Tuning a helical minibinder against a Pseudonocardia response regulator

A cysteine at the start of a helix, flanked by leucines and isoleucines, is the landmark of this site on a response regulator transcription factor from Pseudonocardia. The sequence shown may be just one domain of the protein.

Target: MIRVLLVDDHAAVRTGLAALLDAIDDLTIVGTCADGAEVPDAAARLQPHVILMDISMPSVGGIEATAQVLTVLPSVRVVMLTSAVAGRAVHESRAAGAVGYVLKHGSCEEIVEAVRTVAGGGTAWCPKAVEALRHAEPRTA

Starting binder: MDLEEILKKVLEDPEFQYFAKFAADFVEYFVKEARKAAEKASDEDREKIIKKLRRKLRRVREIYPEVFLMFIEEAEQ

Structure prediction before any mutation:
Amino acid sequence: MIRVLLVDDHAAVRTGLAALLDAIDDLTIVGTCADGAEVPDAAARLQPHVILMDISMPSVGGIEATAQVLTVLPSVRVVMLTSAVAGRAVHESRAAGAVGYVLKHGSCEEIVEAVRTVAGGGTAWCPKAVEALRHAEPRTA
Amino acid sequence: MDLEEILKKVLEDPEFQYFAKFAADFVEYFVKEARKAAEKASDEDREKIIKKLRRKLRRVREIYPEVFLMFIEEAEQ
């Protein structure tokens, strides 16, 4: 049973996704967060194997939250779950310690397989994210 | 805001459209999961597979109206 923490700032979407993902045989949603600021304390308390992490959130974004949560729970596997692939966001997510990057608009099978893969110690980068990682990181300045 | 304005706001919300597509994808996923389990199933195992599929589809039926109502509440604010 893979223990998953779902992080998404939209209450209705978060509620619906959590309920549907929890119905997968080998997954259990142990909790949800509405913002990246909640994630380190929730992870310490709930001890998830995998975090599905939205990037754009009002107070603390998912990339920053990824770096923060790994300081308190280094064993956790973080997969970014995002509306769009941006090369800079992909590179920054990897640098923050994420082990996967998948699209919300992809198939639910892609999301479920990403969770299984990273829980088993692998990485789960969608094809567009793999493409972005093959190129030099865009300059920040 | 009258009923037509509320419903239009919900049905045109990209977040609602995303959830609606996601729920439909899960129905297909649960069916695919059940078909995969049935490939080596006995007749008695088939009944257990159908029972499990029914339970999962019931979960989709239960959550979809709840989420729709949450979107309506957001639109009323």
């Amino acid at each position: 049973m893979i223990r998953v923490l779902l992080v998404d700032d939209h209450a209705a979407v978060r509620t619906g996704l959590a309920a549907l993902l929890d119905a997968i045989d080998d997954l259990t949603i142990v909790g949800t967060c509405a913002d990246g600021a909640e994630v380190p304390d929730a992870a310490a308390r709930l001890q998830p194997h995998v975090i599905l992490m939205d990037i754009s959130m009002p107070s603390v974004g998912g990339i920053e939250a990824t770096a923060q949560v790994l300081t308190v729970l280094p064993s956790v596997r973080v997969v970014m779950l995002t509306s769009a692939v941006a090369g800079r966001a992909v590179h920054e997510s990897r640098a923050a310690g994420a082990v996967g990057y998948v699209l919300k608009h992809g198939s639910c099978e892609e999301i479920v397989e990403a969770v299984r893969t990273v829980a088993g110690g692998g990485t789960a980068w969608c094809p567009k994210a793999v493409e972005a990682l093959r190129h030099a990181e865009p300059r920040t300045a | 805001m009258d009923l037509e304005e509320i419903l239009k706001k919900v049905l045109e919300d990209p977040e609602f459209q995303y959830f609606a597509k996601f729920a439909a994808d899960f129905v297909e996923y649960f069916v695919k999961e059940a078909r995969k389990a049935a490939e080596k199933a006995s007749d008695e195992d088939r009944e257990k597979i159908i029972k499990k599929l029914r339970r999962k589809l019931r979960r989709v039926r239960e959550i979809y109206p709840e989420v729709f109502l949450m979107f309506i509440e957001e639109a009323e604010q």

Every structure here is computed, and every effect on binding is a prediction rather than a measurement. The binder lays its second and third helices across a patch running from the target's His10 past Leu20 to that cysteine, Cys108. Each step alters the running best, initially the starting binder. Substituted residues always belong to the binder, and the partners they touch belong to the target.

We begin with I63V, shortening an isoleucine that rests on Ala19 and Leu20. The variant is predicted to bind about as well, so the running best stands. Valine reaches both partners, which suggests the extra carbon is dispensable.

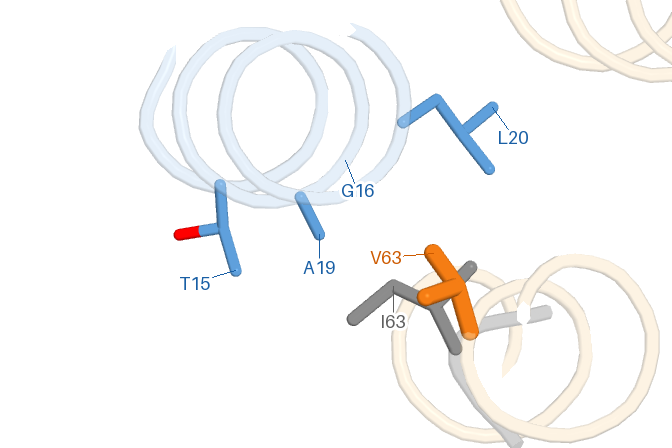
I63V near target Thr15, Gly16, Ala19 and Leu20, with the old side chain gray, the new one orange and target residues blue. Each close-up shows one of several predicted models, with close polar atoms joined by dashes; only those that persist from model to model count as bonds in the text.

E74L replaces a glutamate that hydrogen bonds to His10. We'd expect binding on par with the running best's, and the substitution is not kept. Leucine only grazes His10 and Ala12, while binder Lys21 gains a hydrogen bond to the His105 backbone. The original bond may be worth little, or its loss may be offset.

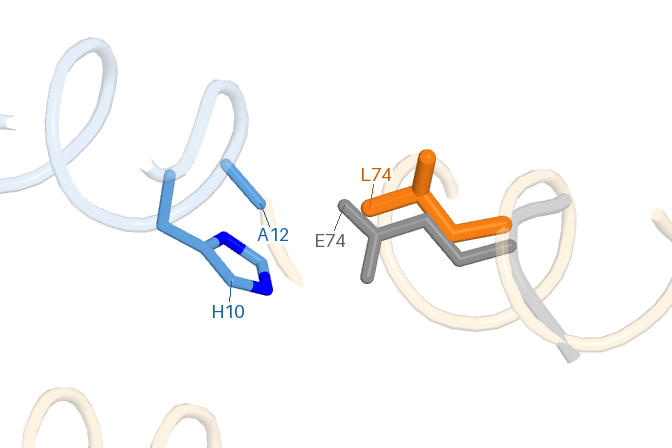
E74L beside target His10 and Ala12.

Next is F19Y, on a ring lying against Gly16 and Leu20. Predicted binding is greatly diminished. Tyrosine keeps both partners, but binder Tyr18 loses Leu17 and binder Ile63 loses Leu20. This snug, nonpolar spot probably cannot accommodate a hydroxyl without disturbing its neighbors.

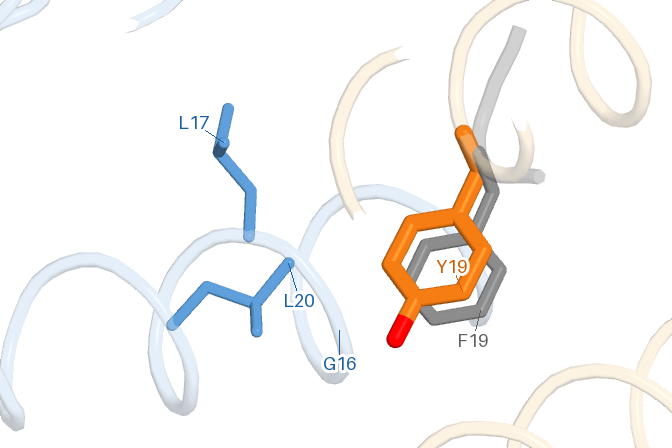
F19Y with target Gly16, Leu17 and Leu20.

F22Y and K32E come together. Phe22 sits among Leu17, Cys108 and Ile111, and Lys32 forms a salt bridge with Glu109. The variant binds far worse in the prediction. Tyr22 gives up Cys108 and hydrogen bonds to the Lys104 backbone, while Glu32 has no lasting partner. A hydroxyl in a greasy pocket and an acid near Glu109 are both plausible causes.

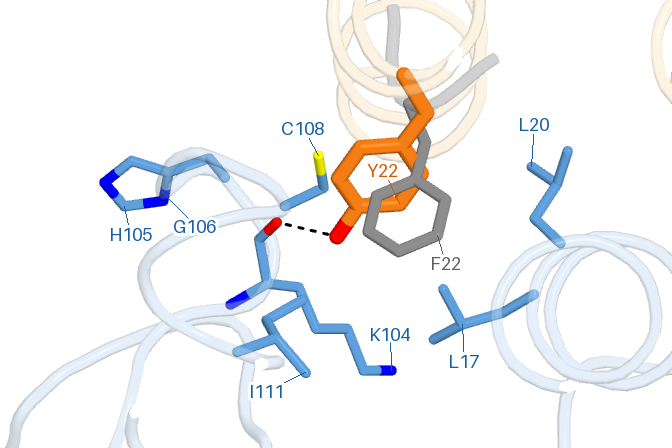
F22Y amid target Leu17, Leu20, Lys104, His105, Gly106, Cys108 and Ile111.

F71H swaps the ring covering His10 and Ala12. We'd expect weaker binding than the running best's. Histidine leaves His10 and only brushes Ala12 and Val13, so a smaller, more polar ring seems a poorer cover.

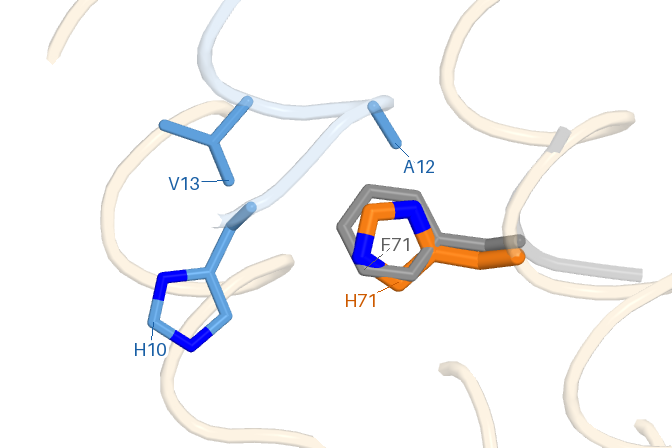
F71H near target His10, Ala12 and Val13.

Now take K32R with I50R. Lys32 pairs with Glu109, and Ile50 has no steady target contact. Predicted binding is enhanced, and this becomes the running best. Arg32 keeps the salt bridge, while Arg50 stays off the target. Binder Tyr29 trades packing on Ile24 and Cys108 for a hydrogen bond to Glu113, binder Arg55 pairs with target Asp25, and binder Arg59 reaches Ala23. More positive charge may suit this acidic rim, though neither substitution can be credited alone.

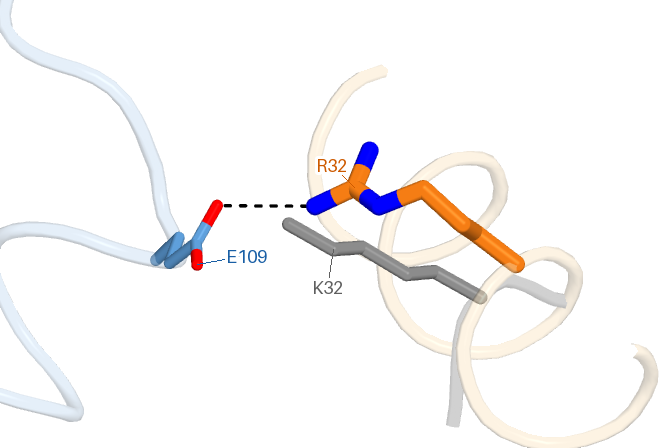
K32R facing target Glu109.

Y18E and D25G alter a tyrosine lying on Val13, Leu17 and Lys104 and a binder aspartate resting on Cys108. The variant is predicted to bind much worse. Glu18 hydrogen bonds to Ser83 and touches His105 but abandons the old partners, and Gly25 hardly reaches Cys108. Lost nonpolar cover could be responsible, as could a helix loosened by glycine.

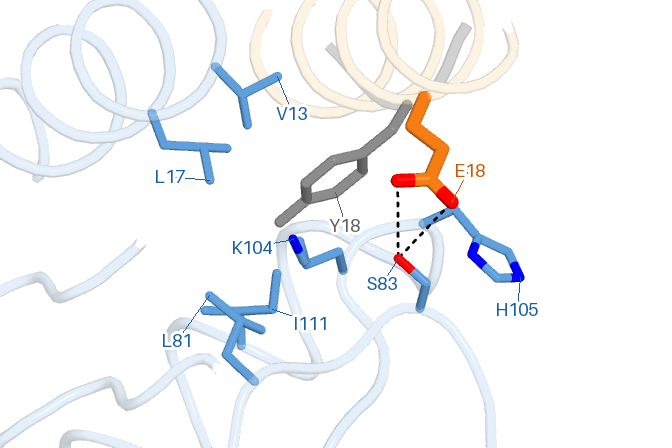
Y18E with target Val13, Leu17, Leu81, Ser83, Lys104, His105 and Ile111.

V60I enlarges a valine that sits on Leu20. Binding should be weaker than the running best's, by the prediction. Isoleucine still meets Leu20, but the contacts that binder Tyr29, Arg55 and Arg59 had just gained disappear. The extra bulk may nudge the helices out of position.

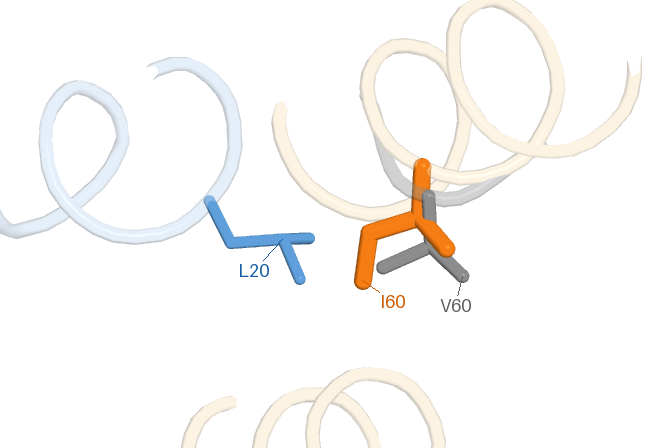
V60I against target Leu20.

Here K21I and F22G are examined. Lys21 skims the loop from His105 to Ser107, while Phe22 now touches Leu17, Leu20, Leu21, Cys108 and Ile111. Computed binding is diminished. Neither replacement holds a target contact, and binder Tyr18 slides off its partners toward His105. The emptied pocket is the likelier cause, although the pair cannot be separated.

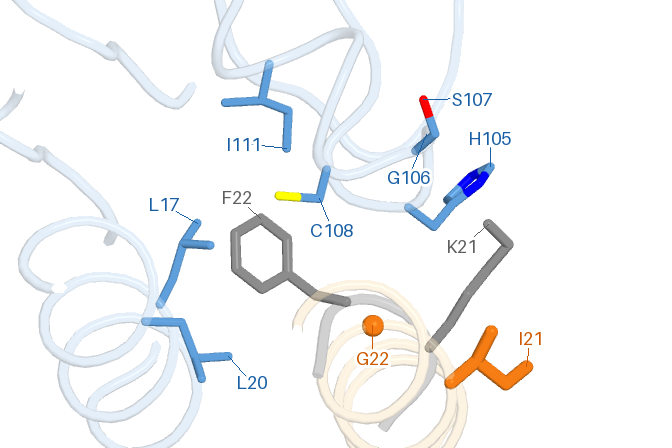
F22G and K21I near target Leu17, Leu20, the His105 to Cys108 stretch and Ile111.

K56P replaces a lysine that forms a salt bridge with target Asp25. The variant is predicted to bind far worse, and no reliable bound arrangement emerges. Besides removing the charge, proline lacks the backbone NH that a helix needs, so it probably distorts the third helix.

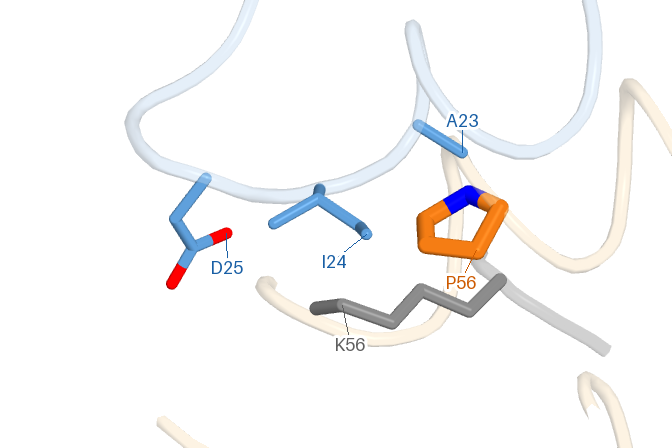
K56P near target Ala23, Ile24 and Asp25.

V67Y puts a large ring where valine touches Ala12. We'd expect much weaker binding than the running best's. Tyrosine adds packing on Gly16 and hydrogen bonds to the Gly16 and Leu17 backbone, yet binder Tyr18 loses Leu17 and binder Phe22 loses Leu21. The ring apparently makes its contacts at the expense of the surrounding fit.

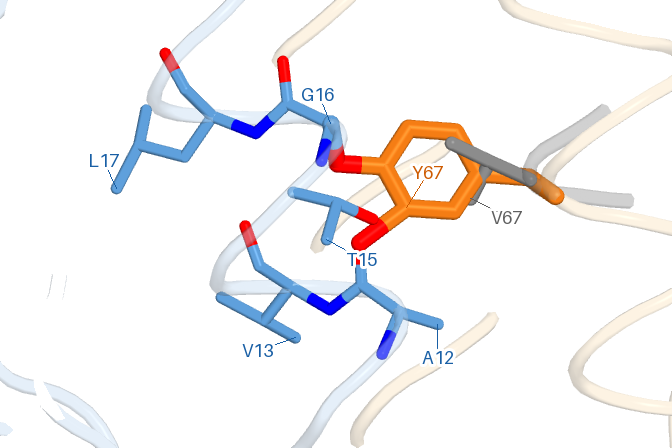
V67Y with target Ala12, Val13, Thr15, Gly16 and Leu17.

V67S makes that same valine on Ala12 smaller and polar. Predicted binding is sharply diminished. Serine scarcely reaches Ala12, and binder Phe19 loses Gly16. Taken with the tyrosine, this suggests the position needs a compact nonpolar group.

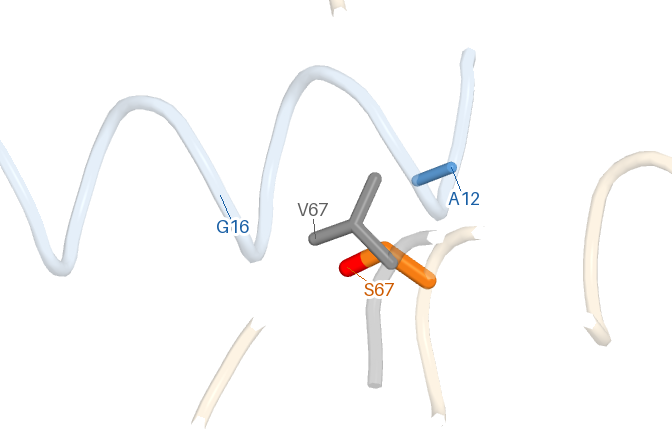
V67S near target Ala12 and Gly16.

R32K and F71M restore lysine opposite Glu109 and replace the ring on His10 and Ala12. The variant binds worse in the model. The salt bridge survives, but methionine touches only Ala12. Losing His10 echoes F71H, though the return to lysine may also contribute.

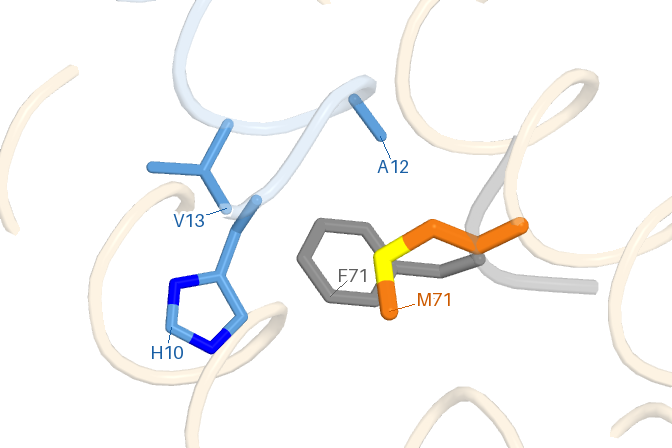
F71M beside target His10, Ala12 and Val13.

V60F and E74I change the valine on Leu20 and the glutamate bonded to His10. We'd expect far weaker binding than the running best's, and the complex cannot be placed with confidence. Since leucine was tolerated at 74 and even isoleucine was unfavorable at 60, crowding by Phe60 is my main suspect.

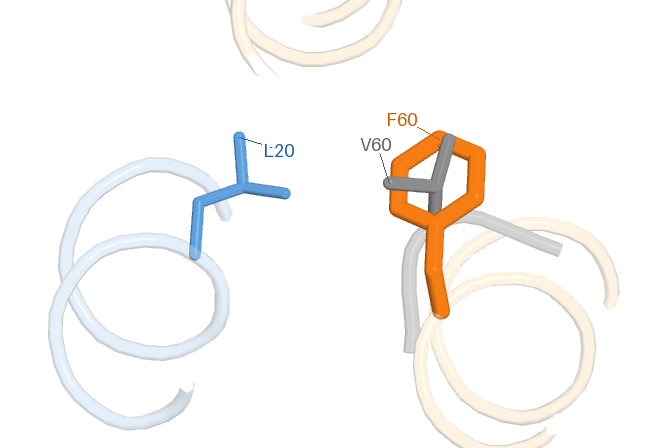
V60F at target Leu20.

F22M replaces the ring nestled among Leu17, Leu20, Leu21, Cys108 and Ile111. Predicted binding is essentially unaffected, and the running best stays. Methionine retains only Cys108 and Ile111, so a sizable nonpolar side chain may be enough here, aromatic or not.

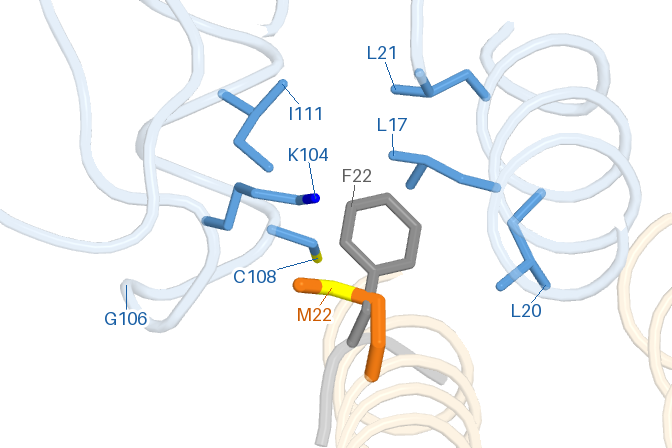
F22M amid target Leu17, Leu20, Leu21, Lys104, Gly106, Cys108 and Ile111.

I63Y enlarges the isoleucine on Ala19 and Leu20. The variant is predicted to bind much worse. Tyrosine keeps Ala19 but loses Leu20. Given that valine was tolerated, the space probably suits a small aliphatic group and not a bulky ring.

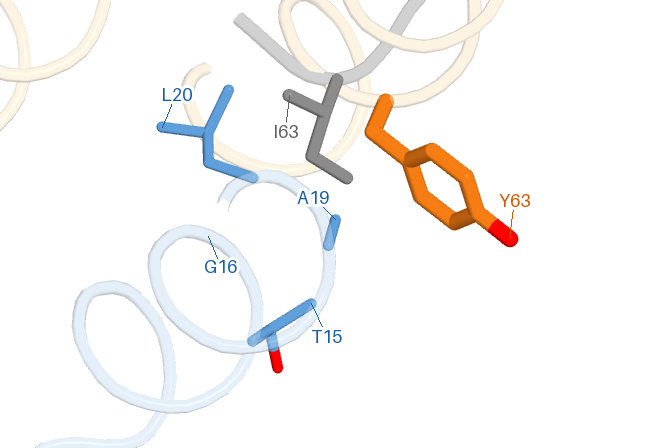
I63Y near target Thr15, Gly16, Ala19 and Leu20.

F30L and F71L exchange the rings on Ile24 and on His10 and Ala12. We'd expect binding to be weaker than the running best's. Leu30 only just reaches Ile24, and Leu71 holds Ala12 alone. Either loss could matter, though all three replacements at 71 have given up His10.

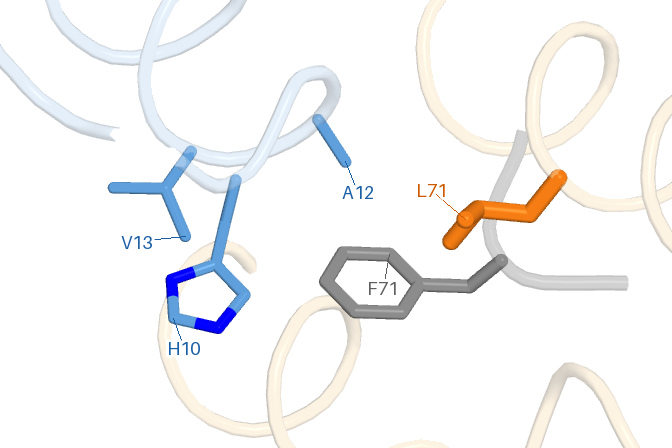
F71L with target His10, Ala12 and Val13.

V31T changes a second-helix valine with no steady target contact. Predicted binding is enhanced, making this the running best. Threonine does not engage the target either, and the contacts do not explain the gain.

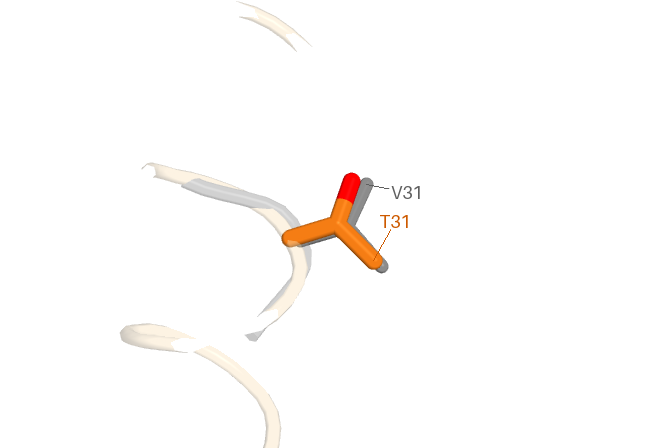
V31T, with no target residue close enough to draw.

E15I replaces a glutamate lying against His10 and Val13. The variant is predicted to bind far worse. Isoleucine touches only His10, and farther along, binder Asp25 and Tyr29 lose their hydrogen bonds to the Cys108 backbone and Glu113. A branched side chain with less reach may shift how the whole helix sits.

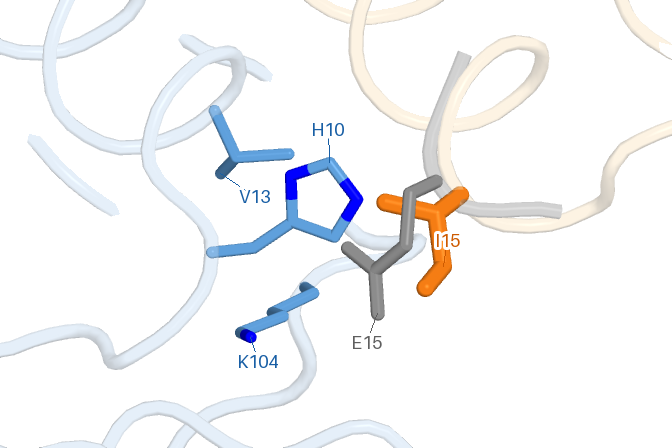
E15I near target His10, Val13 and Lys104.

The best design overall carries V31T, K32R and I50R, and is predicted to bind far better than the start.

Final binder: MDLEEILKKVLEDPEFQYFAKFAADFVEYFTREARKAAEKASDEDREKIRKKLRRKLRRVREIYPEVFLMFIEEAEQ

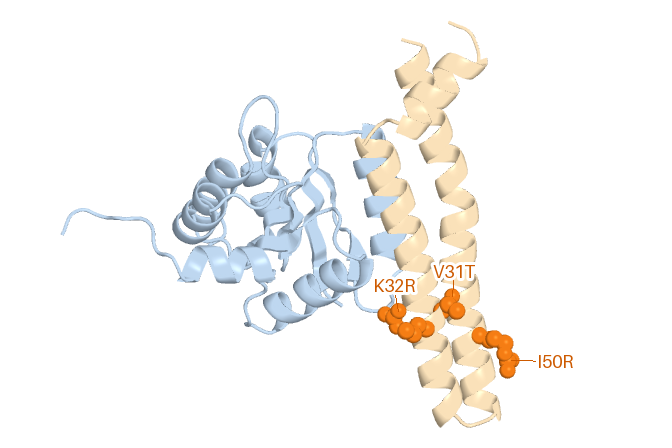
The final complex, with the target pale blue, the binder pale orange and side chains that differ from the start as orange spheres.

So what does this target want? The predictions favor a closely fitted nonpolar center. On the binder's second helix, that means phenylalanine at 19 over target Gly16 and phenylalanine or methionine at 22 against Cys108 and Ile111, with Tyr18, Phe26 and Phe30 covering the nonpolar surface alongside. On the third helix, they favor valine at 60 on Leu20, isoleucine or valine at 63 on Ala19 and Leu20, valine at 67 on Ala12, and phenylalanine at 71 reaching His10.

At the edges, they favor keeping binder Glu15 against His10 and Val13 and binder Tyr29 bonded to Glu113 and Arg116. The target's acids are met by basic residues, with Arg32 opposite Glu109 and Arg55 and Lys56 opposite target Asp25. Position 74 looks more forgiving, and positions off the interface, such as 31, are worth exploring. The predictions argue against tyrosine at 19, extra bulk at 60, 63 or 67, serine at 67, and proline within the third helix, and a new hydrogen bond does not appear to repay disturbed packing.